Substitutions in a minibinder against an SMI1/KNR4 family protein

The target is an SMI1/KNR4 family protein, with this sequence: MTTAQDSDEPLQLLMGLEVSAVSFVRDYVELHFDGPVLRALSDPVGVYGGREWRFPAPGSLELMHCYIGKTVDGYELDPGRILALDFGEDRFAIPLDSDSTGDPEAVHLVGVDKSGRTSDLGAMWIW

The starting minibinder has this sequence: QIFKVGNPPIEEREALFNEVLEVMGGKFPHDLEELFQLIFALNDTDDEKEKERIIKRINKLIKQLKEVGISVKLVYNEKEGIYELIIKRLPQ

This is the structural model for those sequences.
């Protein structure tokens, strides 16, 4: 019997990838991986340098841009609660427990196909 | 010019997107790219809850794009069994 970790294969596509940009746009924050893009439609939270942060609280942007250049070395997907990427001792997480009618999706993963190749118009995974 | 975007083969998607973007004057590529990704995801899923979430997001983008002169309608093509976006530039 496969575990829940086996069912989150799309996040495995991010393992070993380096964050190349953090984008703040109208409806979401994006982590870019030079092809793959993880969109946070719910407000992300995290830990960087031992400091907790919560977007868009004061001080969060100073920490969030520091993920540029960091490499993903772990992830957690807990359906209905959280989607998180690990960068050594640092963490970038997207809460999945929001069910607001104006924002019914919490996360998109785009920019790759289901085989893991870069594809801007290939697959989209949604949480 | 009117575009229909349903579920084309993956190798044709970039050319179709670029054609639509060119007709829109190269404007709003981020919004148009998300719109394309959403219609393809809508036609890829069998989960009715996921379909509802995608449709709600598409409708939000439709409203935003109309404000900037881009008409988008979401229709279900019963003959083909797929959802389609009907996209056109509104007169200025």
């Amino acid at each position: 019997m496969t575990t829940a970790q086996d069912s989150d294969e799309p996040l495995q596509l991010l393992m070993g990838l380096e964050v190349s940009a953090v984008s703040f746009v109208r409806d979401y924050v994006e982590l870019h991986f030079d092809g793959p893009v993880l969109r946070a439609l719910s407000d992300p939270v995290g830990v960087y340098g031992g400091r907790e942060w919560r977007f868009p609280a004061p001080g969060s942007l100073e920490l969030m841009h520091c993920y540029i250049g960091k490499t993903v070395d772990g992830y957690e997907l807990d359906p209905g609660r959280i989607l998180a990427l690990d960068f050594g001792e640092d963490r970038f997480a997207i809460p999945l427990d929001s069910d607001s009618t104006g924002d019914p999706e919490a996360v998109h993963l785009v920019g790759v196909d289901k085989s893991g190749r870069t594809s801007d118009l290939g697959a989209m995974w949604i949480w | 010019q009117i575009f229909k975007v349903g579920n084309p083969p993956i190798e044709e998607r970039e050319a179709l997107f670029n054609e639509v973007l060119e007709v829109m004057g190269g404007k709003f590529p981020h919004d148009l790219e998300e719109l394309f990704q959403l219609i393809f995801a809508l036609n890829d899923t069998d989960d009715e809850k996921e379909k509802e979430r995608i449709i709600k997001r598409i409708n939000k983008l439709i409203k935003q794009l109309k404000e900037v002169g881009i008409s988008v309608k979401l229709v279900y093509n019963e003959k083909e069994g797929i959802y389609e976006l009907i996209i056109k530039r509104l007169p200025q």

All structures and binding effects described here are computed predictions, not experimental measurements.

The first mutant combines H30→Y in the binder's helix 2 with R57→N in helix 3, and is predicted to bind far more weakly than the starting design, which serves as the reference. H30 only grazes target V25, Y28 and E30, while R57 forms a salt bridge with target D27. Neutral asparagine cannot keep that charge pair, but the mutant has no reliable pose, and neither substitution can be blamed alone.

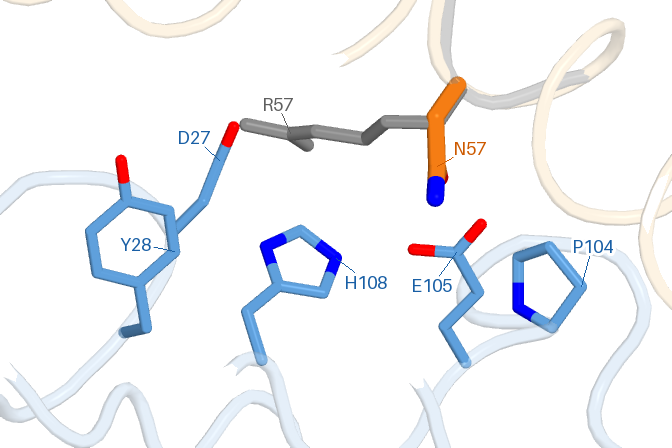
R57→N, laid onto the reference pose near target D27, Y28 and E105, with the old side chain gray, the new one orange and target residues blue. Here and below, any dashes link polar atoms that lie close in one sampled model; some don't hold up in repeat predictions, and the text doesn't count them.

Pairing R13→L in helix 1 with E34→T in helix 2 is predicted to be strongly deleterious. In the reference, R13 hydrogen-bonds to the backbone of target L121, and E34 hydrogen-bonds to target Y28 while lying against R39 and H108. The mutant cannot be placed with confidence. Leucine's side chain has no hydrogen-bond donor and threonine has less reach, so either could contribute.

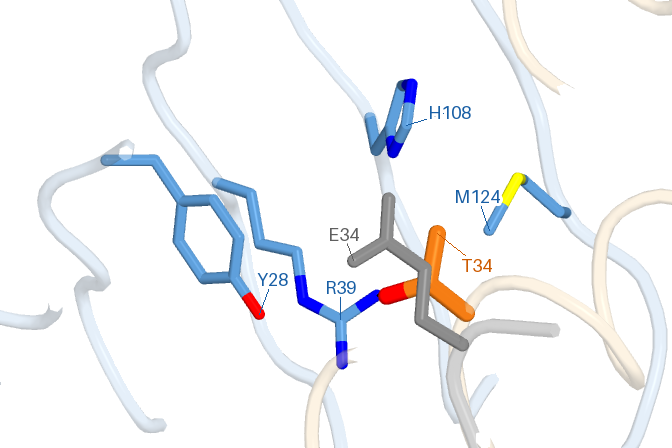
E34→T beside target Y28, R39, H108 and M124.

With E34→W alone, predicted affinity is far lower, and again no dependable pose emerges. The large, rigid indole probably fits poorly where glutamate lies among target Y28, R39 and H108.

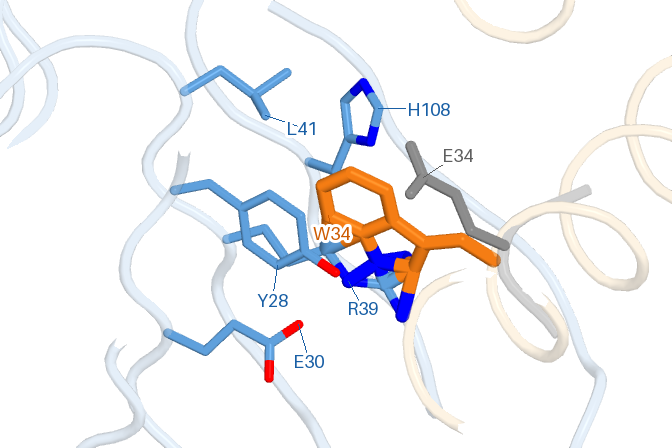
E34→W with target Y28, E30, R39, L41 and H108.

Together, F28→R in the loop before helix 2 and E33→K within that helix are predicted to strengthen binding greatly. E33 holds a negative charge near target D120; lysine turns that repulsion into a salt bridge and also rests on target L121. F28 has no lasting target contact, whereas R28 lies against target R26 despite their like charges. The charge reversal at position 33 is the more obvious explanation, though this pair does not separate the effects. Both substitutions enter the new reference.

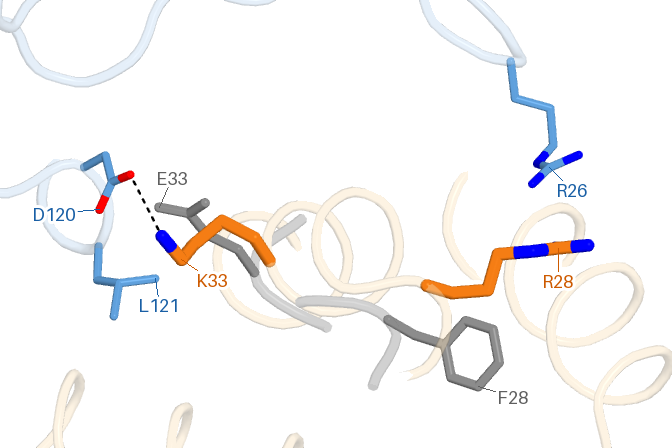
E33→K and F28→R with target R26, D120 and L121.

R13→L, now by itself, is predicted to weaken binding sharply. Leucine still touches target L121 but gives up the hydrogen bond to its backbone. Other contacts shift: binder F36 and Q37 reach target L121, while binder E34 loses target H108 and Q37 loses target M124. Nonpolar contact seems a poor replacement for arginine's polar anchor.

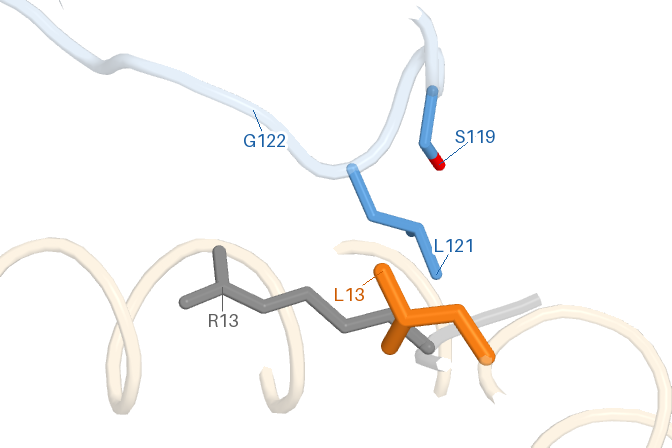
R13→L beside target S119, L121 and G122.

The substitution K33→G gives a much lower predicted affinity. The salt bridge to target D120 disappears, and only a faint contact with target L121 remains. Since binder R28 is still present, this supports a contribution from the lysine itself, although glycine may also destabilize helix 2.

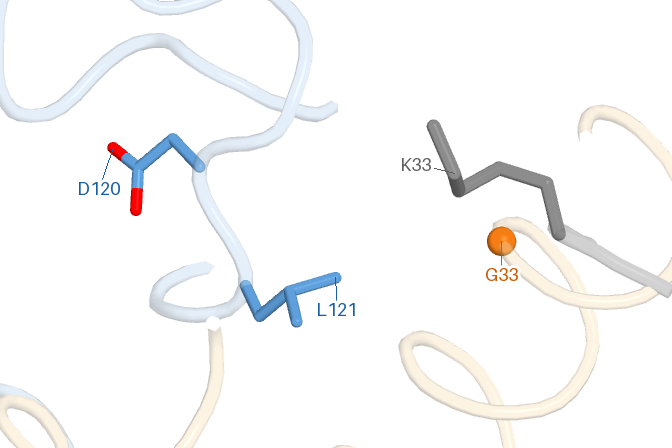
K33→G with target D120 and L121.

In helix 3, R57→P is predicted to be highly deleterious. Arginine pairs with target D27 and lies along target L41 and E105, whereas proline retains only the E105 contact. The likely costs are a lost positive charge at an acidic patch and a helix strained by a residue with no backbone amide hydrogen.

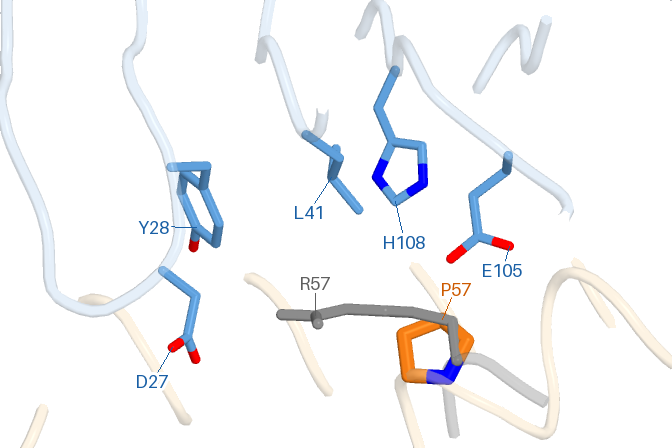
R57→P near target D27, L41 and E105.

Predicted affinity falls steeply with R13→M. Methionine is long and flexible enough to touch target L121, but cannot donate the hydrogen bond to its backbone. Binder K33, E34 and Q37 also lose contact with target L121, H108 and M124, respectively, suggesting that R13 helps seat the neighboring helix.

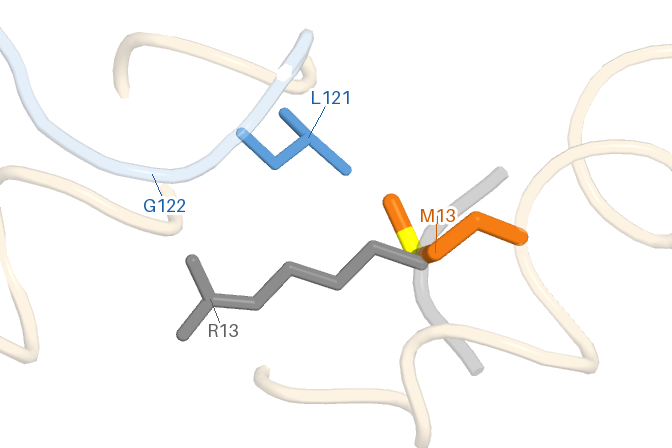
R13→M beside target L121 and G122.

L38→F, in helix 2, is predicted to weaken binding. Leucine rests on target M124, and phenylalanine keeps that contact while adding target H108. However, binder E34 loses H108 and comes near the like charge of target E30, and binder Q37 loses M124. The ring may displace its neighbors, at a cost that new salt bridges from helix 3 do not repay.

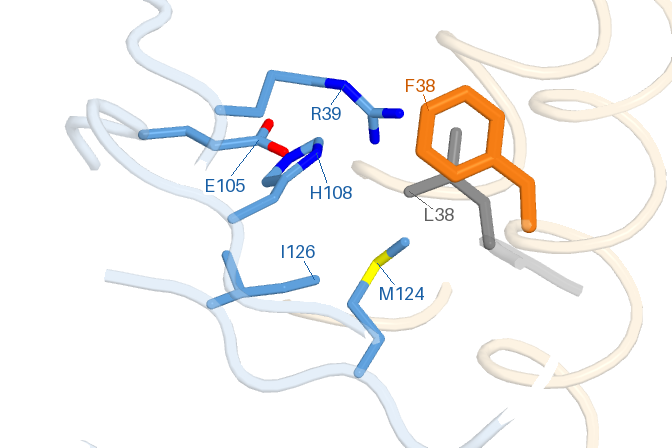
L38→F among target R39, H108, M124 and I126.

The loop substitution P8→E is predicted to be neutral. Neither residue makes a persistent target contact, which fits the outcome, and binder F40 loses its contact with target L121 at no evident cost. The reference keeps proline.

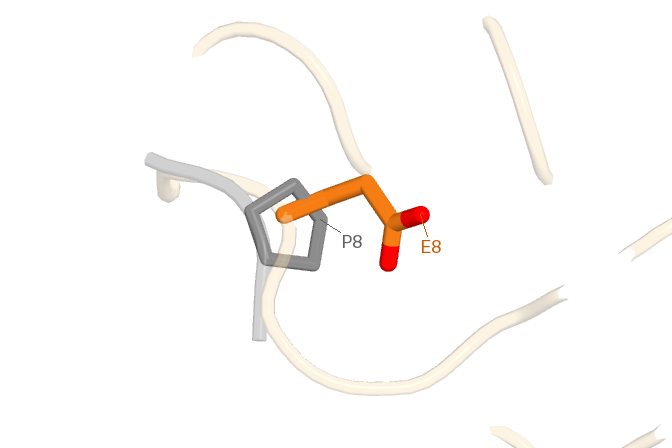
P8→E, with no target residue close enough to be drawn.

A mutant carrying R13→S and, in helix 3, K60→Y has lower predicted affinity. Serine touches target L121 without the backbone hydrogen bond. Tyrosine trades lysine's salt bridge with target D103 for a hydrogen bond and packing with target D27, while binder Q64 loses its own bond to D27. The decline agrees with the other replacements of R13, but whether tyrosine softens it or adds to it is unresolved.

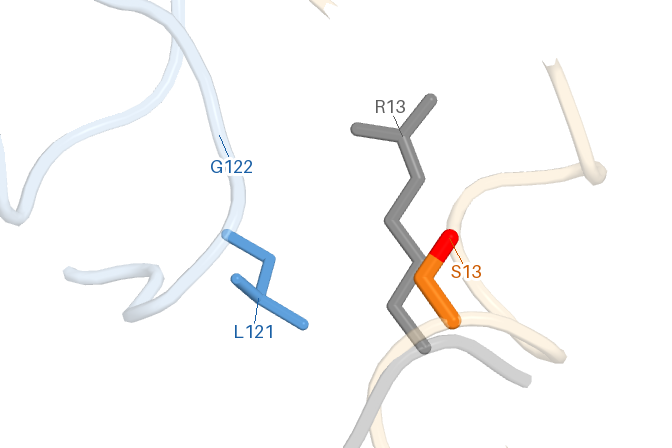
R13→S beside target L121 and G122.

Introducing I10→V and F17→P into helix 1 is predicted to be severely deleterious. Both original residues merely brush the target around L121, so their contacts do little to explain the result, and the mutant has no trustworthy pose. Proline may disrupt the helix that presents R13, though its effect is not isolated.

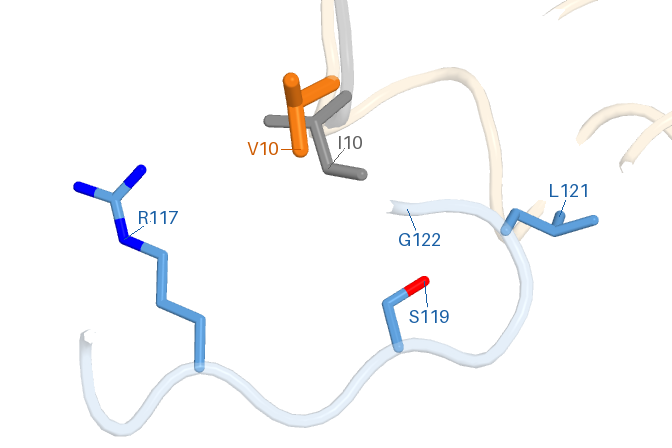
I10→V, laid onto the reference pose near target R117, S119, L121 and G122.

E50→L, in helix 3, is predicted to be strongly beneficial. Glutamate scarcely meets target I126, whereas leucine settles against it, and binder R53 gains a hydrogen bond to target Q5. A nonpolar side chain plausibly covers the isoleucine without the cost of stripping water from a charge. This mutant becomes the reference.

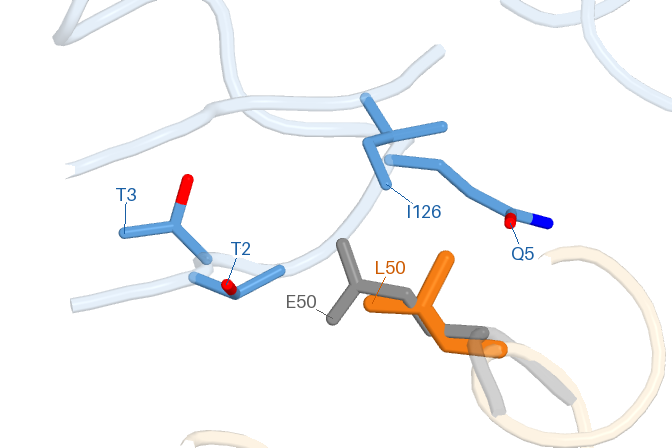
E50→L with target T2, T3, Q5 and I126.

Predicted affinity is higher with E34→M. In the current reference, glutamate lies against target R39 and H108 without its earlier hydrogen bond to target Y28. Methionine contacts all three, and binder D31 now hydrogen-bonds to Y28. A slender, flexible, nonpolar chain appears to suit this site, even though binder R53 loses its bond to target Q5 and binder R57 its salt bridge to target D27. The substitution is carried forward.

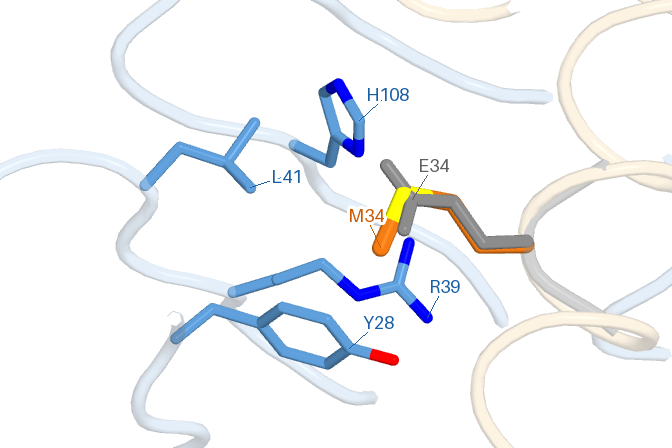
E34→M among target Y28, R39, L41 and H108.

On this reference, R13→F is predicted to weaken binding greatly. The ring lies against target D120 and L121 but cannot make arginine's hydrogen bond. Binder K33, M34 and Q37 lose contact with target L121, H108 and M124, respectively, echoing the pattern seen with methionine at position 13.

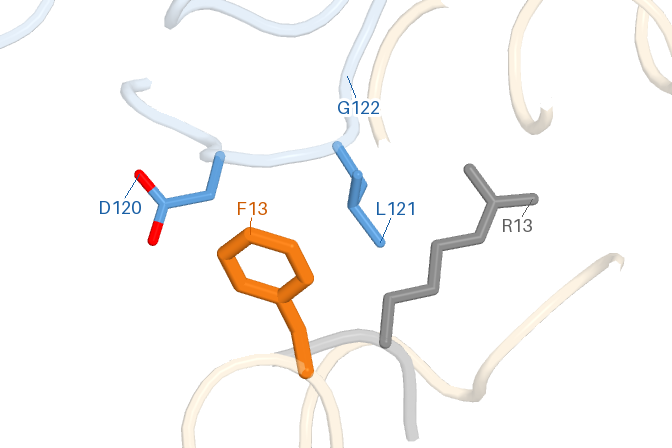
R13→F beside target D120, L121 and G122.

M34→H is predicted to be deleterious. Histidine keeps methionine's contacts with target Y28, R39 and H108 and adds hydrogen bonds to the first two. Nearby polar contacts rearrange, while binder A41 and R57 lose their packing against target T2 and E105. The contacts do not clearly explain the decline; perhaps burying a rigid, polar ring costs more than its hydrogen bonds return.

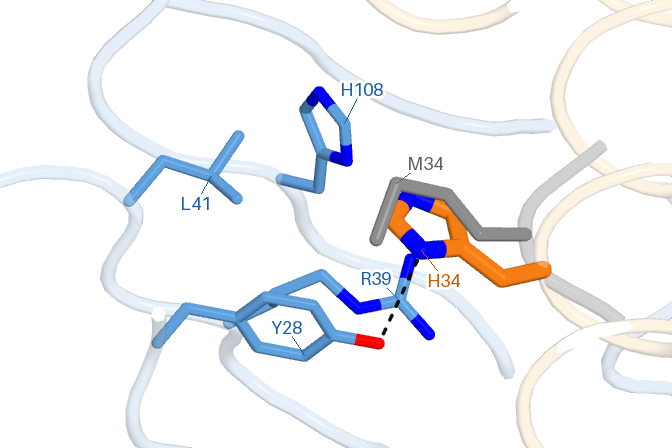
M34→H among target Y28, R39, L41 and H108.

In the loop after helix 2, D44→T leaves predicted affinity about the same. Aspartate hydrogen-bonds to the backbone of target M1 and T2, while threonine simply rests against M1. Bonds to a potentially mobile chain end may be worth little. The reference keeps aspartate.

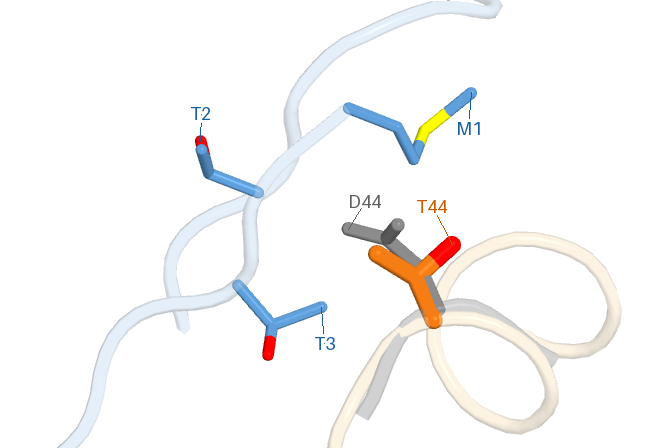
D44→T with target M1, T2 and T3.

The best design overall carries F28→R, E33→K, E34→M and E50→L. Its interface is modelled with confidence, and its predicted affinity is far higher than that of the starting design.

Its sequence is: QIFKVGNPPIEEREALFNEVLEVMGGKRPHDLKMLFQLIFALNDTDDEKLKERIIKRINKLIKQLKEVGISVKLVYNEKEGIYELIIKRLPQ

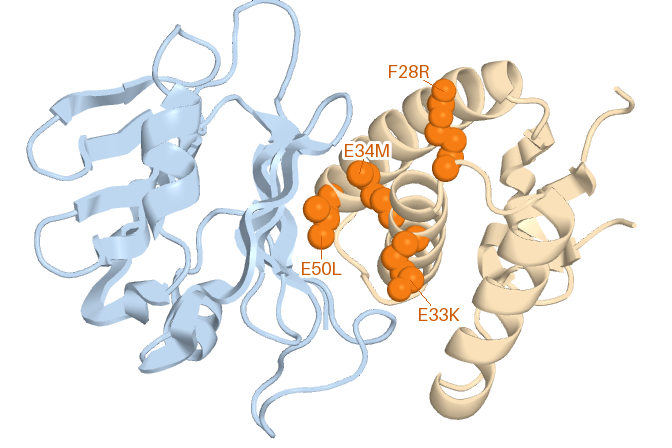
The final complex, with the target pale blue, the binder pale orange and the side chains that differ from the start as orange spheres.

Against this target, the predictions favor polar anchors combined with well-fitted nonpolar side chains. Around target D120 and L121, they favor arginine at binder position 13 to hydrogen-bond to the backbone and lysine at 33 to pair with the aspartate. Binder Q37 also hydrogen-bonds to target R39 and the D120 backbone, though it is never varied. Methionine is the best residue tried at binder position 34, against target Y28, R39 and H108, and leucines at 38 and 50 suit target M124 and I126. Arginine at binder position 57 complements the acidic patch of target D27 and E105, while the separate value of binder R28 remains unknown.

The predictions argue against trading R13's hydrogen bond for packing alone, placing an acidic residue or glycine at 33, leaving glutamate at 50, putting aromatic rings at 34 or 38, and introducing proline into the helices that face the target.